# Side-chain replacements in a minibinder against the RsbU N-terminal domain

The target was a bacterial phosphoserine phosphatase RsbU N-terminal domain-containing protein.

Target sequence: MEKTGLCYEYVDLLRDYLESPEELDLYNASLLGKEFIRKGIGPEDIIEMHYKSIRKIFEEICPADEKDAFLKSFRILLEVMMAYGMAYKHYLDSVVPGSGR

Starting binder sequence: MKDIEGAIASILYYVLYIVYYFFSPDAEDVIEELAALSGGDGSVSEDPYDAYREAMEDLEQALNDDDDVDILDIFEDAVEKLIDAFREARRR

All structures and effects on binding described here were inferred by computation, and none was observed experimentally.

## Helix 3 and the interface margins

The first candidate, Y52A, was compared with the starting design, which served as the template, and its predicted binding was indistinguishable. Y52, on binder helix 3, had hydrogen-bonded to the backbone of target F74 and rested against target L78. Alanine only grazed that leucine, suggesting that both the ring and its hydrogen bond were dispensable.

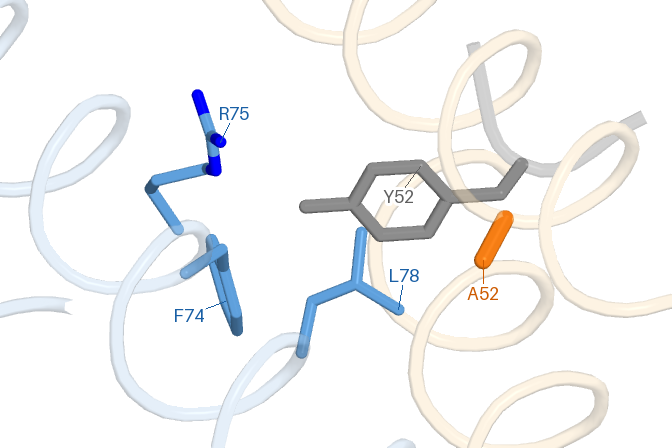
Y52A beside target F74, R75 and L78, with the old side chain in gray, the new one in orange and target residues in blue. Throughout, dashed lines are the polar contacts of just the one model drawn; the text follows the consensus of the predictions, so the two can differ.

Modelling suggested that F22W/F86V/R90S left affinity where it had been. On binder helix 1, W22 lost the phenylalanine's contacts with target M86 and K89. On helix 4, V86 still met target E44, but serine gave up the arginine's salt bridge to it. The lost interactions apparently mattered little in this combination.

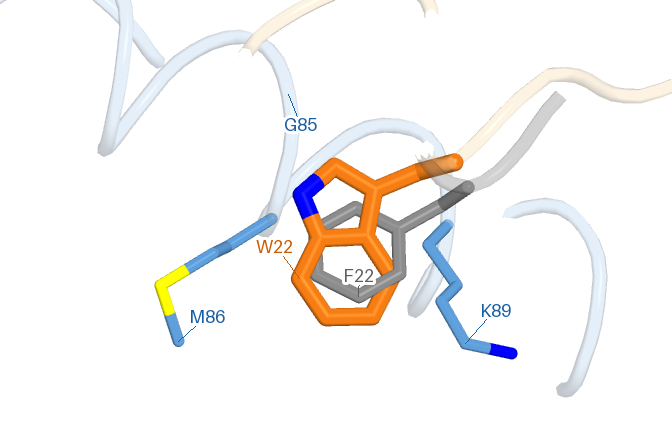
F22W near target G85, M86 and K89.

In a word, the prediction for F22W/L59M/R90Y was worse. Methionine kept the leucine's contacts with target F70, L71 and F74, while binder W22 again disengaged and Y90 only brushed target E44. Because F22W had been tolerated in the previous combination, L59M or R90Y seemed the likelier cause.

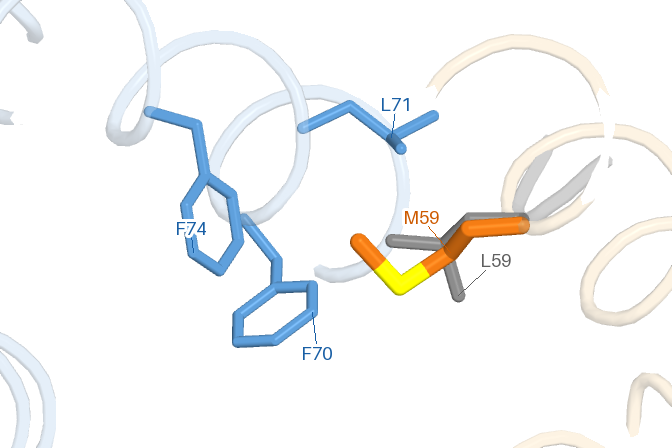
L59M against target F70, L71 and F74.

## Hydrophobic contacts and their surroundings

I11V/V15I/V79Y was expected to bind on a par with the template. Binder V11 retained target F74, I15 reached target L77 as well as M81, and Y79 extended from target I47 to E48 and Y51. Losses elsewhere, including the contact between binder L59 and target F70, may have offset the added packing.

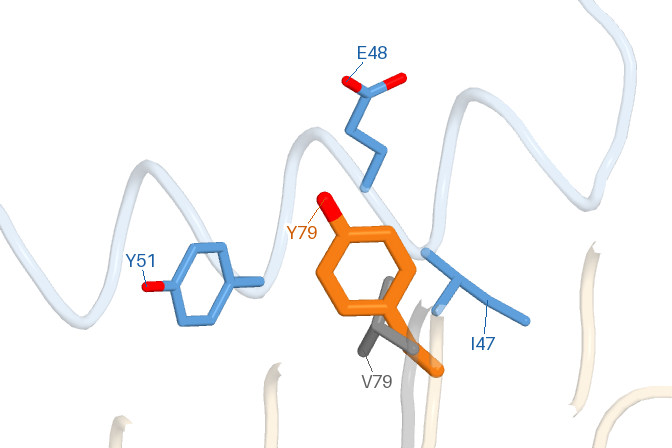
V79Y beside target I47, E48 and Y51.

For Y14A/V30F/Y49L, predicted binding moved sharply upward, and this candidate became the template. Binder positions 14 and 30, on helices 1 and 2, had no persistent target contact before or after, and leucine at 49 largely withdrew from target L78. The contacts did not explain the gain. Better packing among the binder's own helices was possible, but no single replacement could be credited.

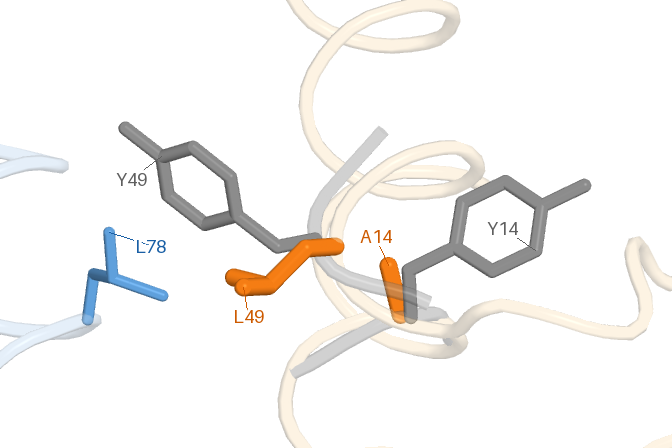
Y49L and Y14A, shown with target L78.

## Around target K67 and F70

Set against the new template, L63E was far inferior in predicted binding. On helix 3, leucine had lain against target K67 and L71, with a backbone hydrogen bond to the lysine. Glutamate held none of these contacts despite its complementary charge, and binder D66 also lost its backbone bond to that lysine. A nonpolar side chain probably helped seat this end of the helix.

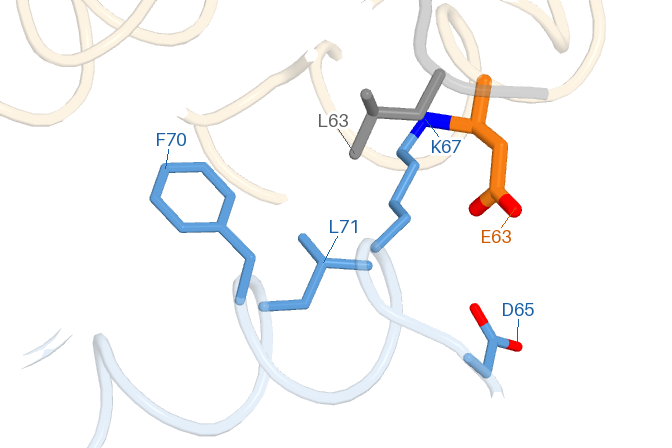
L63E near target D65, K67, F70 and L71.

The calculations suggested that Y20D/F75Y/F86M lowered affinity. Binder Y75 stayed among target Y51, F70 and F74 but exchanged target H50 for I54. Binder D20 lost a marginal contact with target P43, while M86 kept target E44. A hydroxyl may have been costly in the largely nonpolar pocket around binder position 75, although that replacement was not isolated.

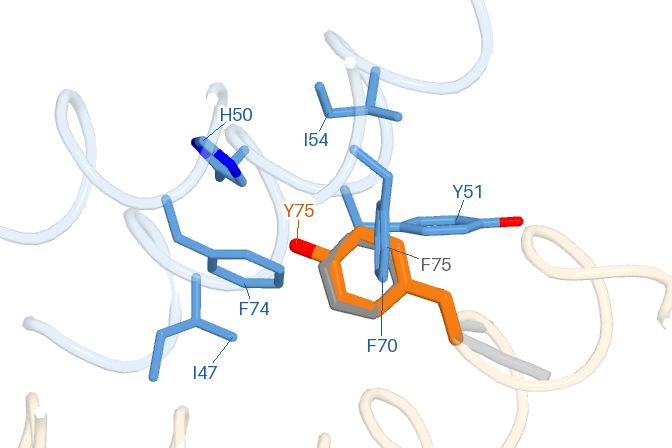
F75Y among target I47, H50, Y51, I54, F70 and F74.

## Positions on and off the binding face

The computed verdict on A36E was better, and the replacement was carried forward into the template. Neither alanine nor glutamate at this helix 2 position made lasting contact with the target, so direct interactions offered no explanation. An effect of the added charge on the binder itself remained conjectural.

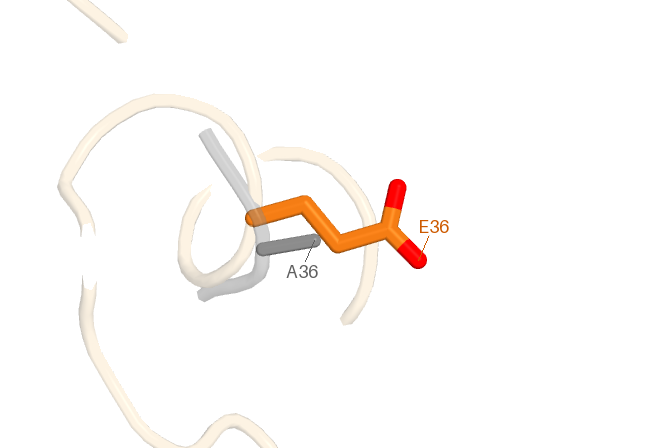
A36E, with no target residue close enough to be drawn.

I11V was predicted to leave the binder level with the template. Valine, shorter by one carbon, still met target F74, although binder V15 lost touch with target L77. A smaller branched side chain appeared sufficient at this helix 1 position.

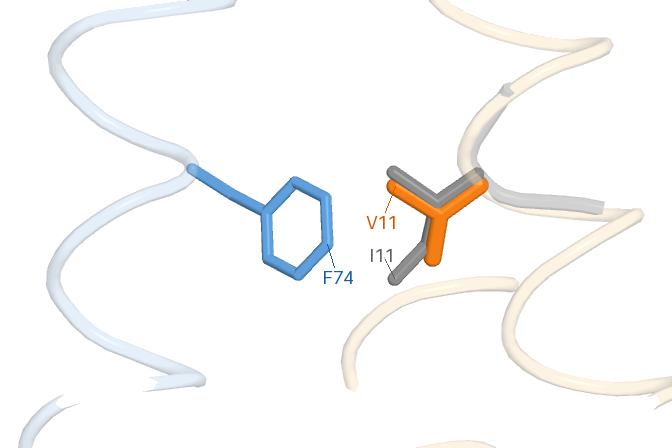
I11V beside target F74.

With Y17F/E46L/F86Y, computed binding shifted downward. Binder position 17 on helix 1 and loop position 46 had no stable target contact in either form, and Y86 lay against target E44 as phenylalanine had. The unchanged contacts left the decline unexplained.

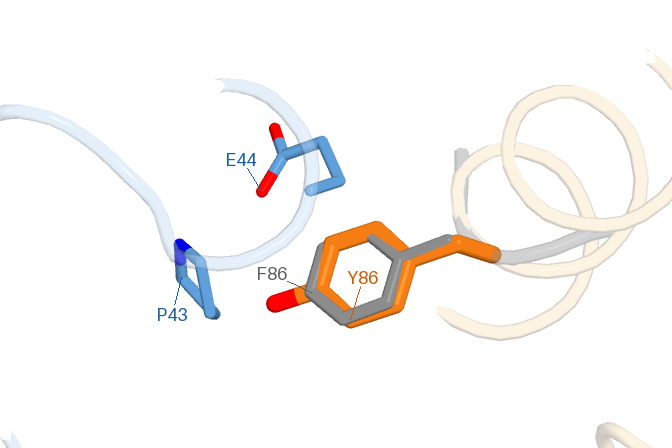
F86Y near target P43 and E44.

When I31M/A35K/D68G was compared with the template, its modelled binding was inferior. None of these binder positions, two on helix 2 and one in a loop, engaged the target consistently before or after. Any cause was presumably indirect, such as greater loop flexibility from glycine.

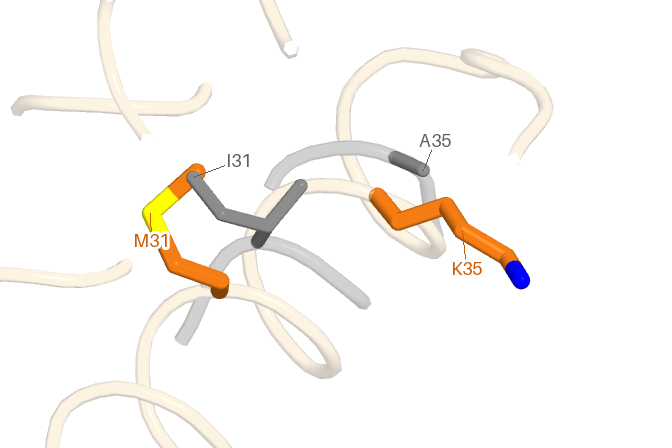
I31M and A35K, with no target residue near enough to be shown.

## The contact faces of helices 1 and 4

Modelling indicated that I83V left affinity lower than before. On helix 4, isoleucine had rested against target E48. Valine touched both target E44 and E48, and binder R87 gained a salt bridge to the latter. These additions did not account for the decline, and showed that more contacts need not mean a better prediction.

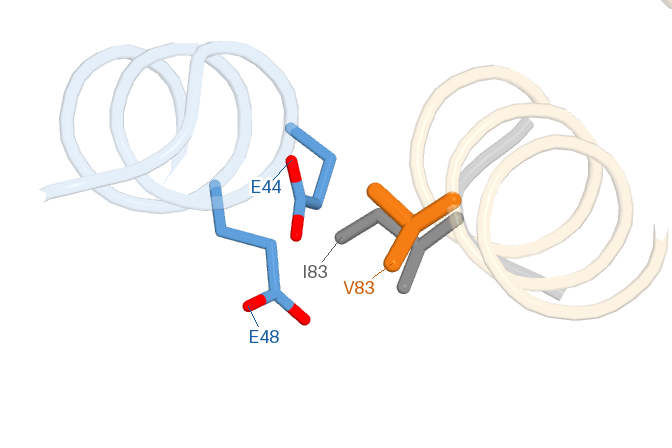
I83V beside target E44 and E48.

Put briefly, the prediction for I8Y was far worse. Tyrosine still met target F70, but binder L59 lost that residue, L12 lost target I47, and D66 lost its backbone hydrogen bond to target K67. The larger, more polar ring on helix 1 probably disturbed the packing around it.

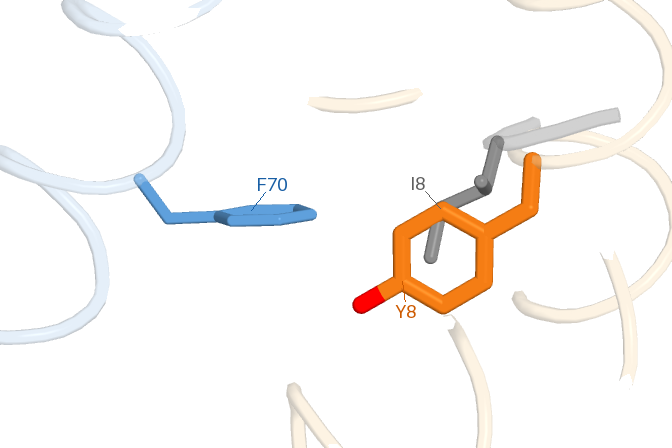
I8Y against target F70.

In expected binding, I18V/I83V/F86Y was about equal to the template. Binder V18 preserved the contact with target M82, V83 again added target E44, and Y86 added target P43. Elsewhere, binder L49 settled against target L78 and Y52 against target F74. Since I83V alone had been unfavorable, its companions may have compensated.

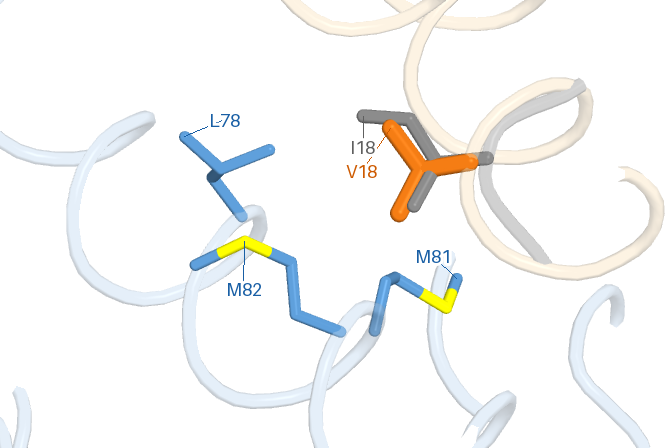
I18V near target L78, M81 and M82.

The predicted direction for V15L/N64D/I83V was downward. Binder L15 added target L78 to the valine's contacts with target L77 and M81, and D64 formed a new salt bridge with target K67. Binder V83 again met target E44 and E48, while L59 lost target F74. I83V alone might have accounted for the decline.

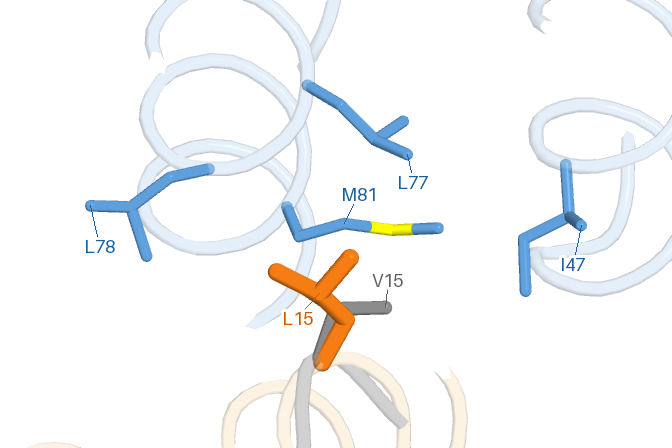
V15L among target I47, L77, L78 and M81.

## The central hydrophobic surface and its flanks

Relative to the template, L12F/I18Q/L59V was computed to be far inferior. Binder F12 spread from target I47 to F74 and L77, but the polar Q18 left target M82, and the shorter V59 kept target L71 while losing F70 and F74. Reduced nonpolar coverage and crowding by the new ring were both plausible causes.

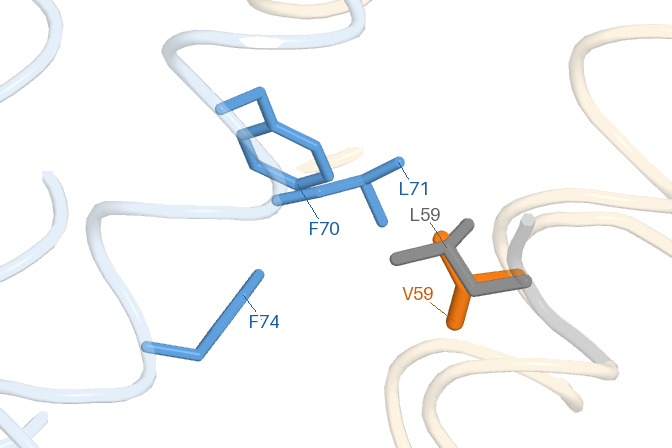
L59V beside target F70, L71 and F74.

The model placed the affinity of V15L/F23L/I83V below that of the template. Binder L23 kept target Y88 but traded target L92 for K89, and V83 stayed against target E48. As in the earlier V15L candidate, binder L15 reached target L78 while L59 lost target F74. This recurrence hinted at crowding, but I83V was present both times.

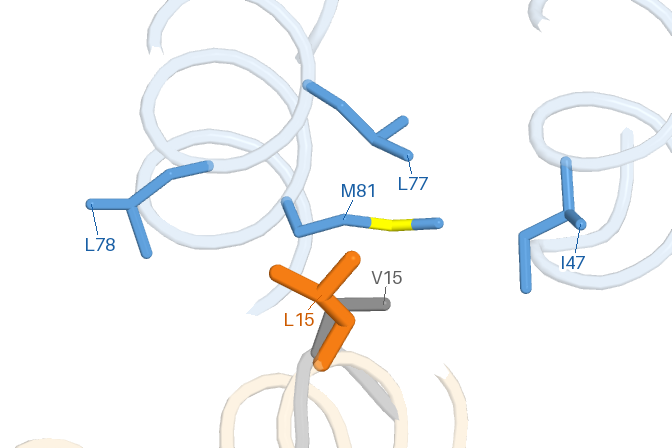
V15L shown with target I47, L77, L78 and M81.

The computed outcome of L12F/F23M/D67E was, in short, far worse. Binder F12 contacted only target I47, as leucine had, and M23 retained target Y88 without L92. In the binder loop, E67 failed to preserve the aspartate's salt bridge to target K67, suggesting that length mattered as well as charge. The individual contributions could not be separated.

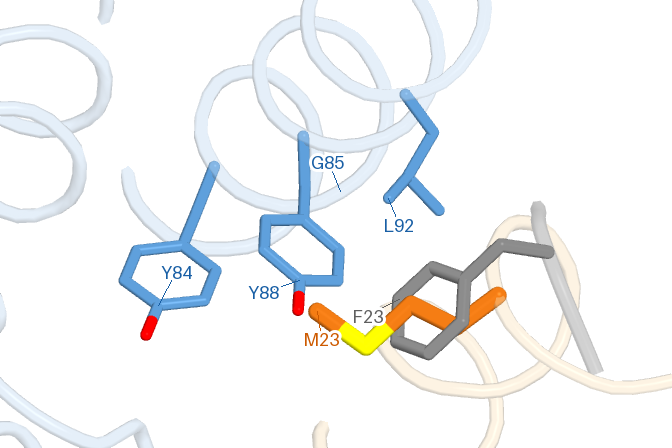
F23M near target Y84, G85, Y88 and L92.

I11L/L12T/L72Y was expected to make the binder far inferior to the template. Binder L11 kept target F74, and T12 kept target I47, although it brought a hydroxyl to a nonpolar site. On helix 4, Y72 retained target R55 but lost F58, and binder D73 lost its salt bridge to that arginine. Either the added polarity or a poorly fitting ring could have contributed.

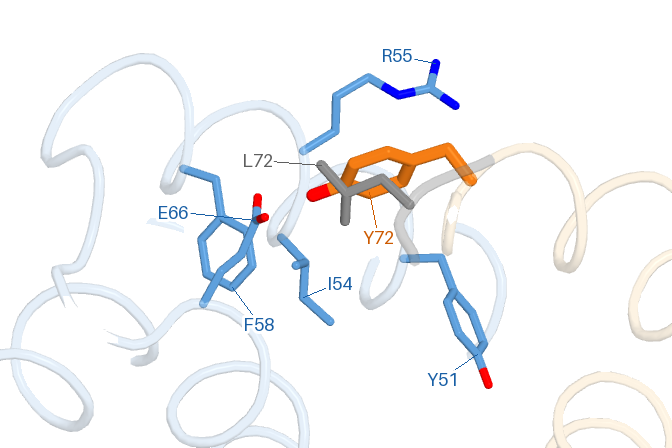
L72Y among target Y51, I54, R55, F58 and E66.

## The interface as a whole

The best design carried Y14A/V30F/A36E/Y49L. It was predicted to bind far better than the starting design, and its interface was modelled with confidence.

Final binder sequence: MKDIEGAIASILYAVLYIVYYFFSPDAEDFIEELAELSGGDGSVSEDPLDAYREAMEDLEQALNDDDDVDILDIFEDAVEKLIDAFREARRR

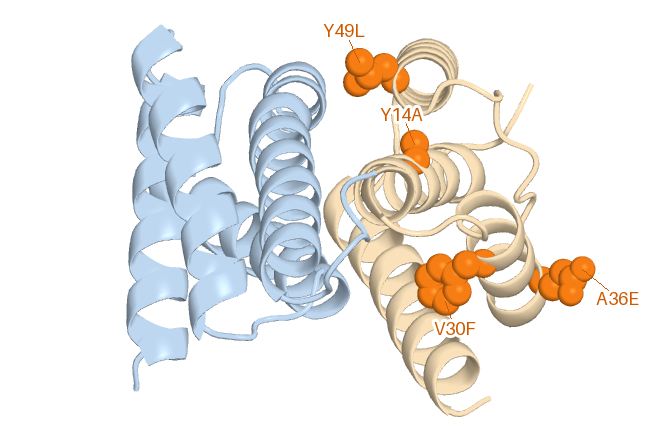
The whole final complex, with the target in pale blue, the binder in pale orange and side chains that differ from the start as orange spheres.

The predictions favored a broad nonpolar face on binder helices 1, 3 and 4. Binder I8, I11, M56, L59, L63 and F75 covered the patch formed by target F70, L71 and F74. Binder L12, L16, V79 and L82 surrounded target I47, while binder V15, I18, V19, F22 and F23 followed the target helix from L77 to L92. At the rim, binder D67 and D73 paired with target K67 and R55, respectively.

Single replacements supported isoleucine over tyrosine at binder position 8 and leucine over glutamate at 63, both by large margins, and isoleucine over valine at 83. Position 11 accepted valine, and 52 accepted alanine. Less certainly, the combined replacements favored keeping leucine at 12, 59 and 72, valine at 15, a branched nonpolar residue at 18, phenylalanine at 23 and 75, and aspartate at 67. Overall, the predictions favored keeping the close-fitting hydrophobic face and avoiding extra bulk or polarity at its center, and the gains came from replacements whose new side chains had little or no contact with the target.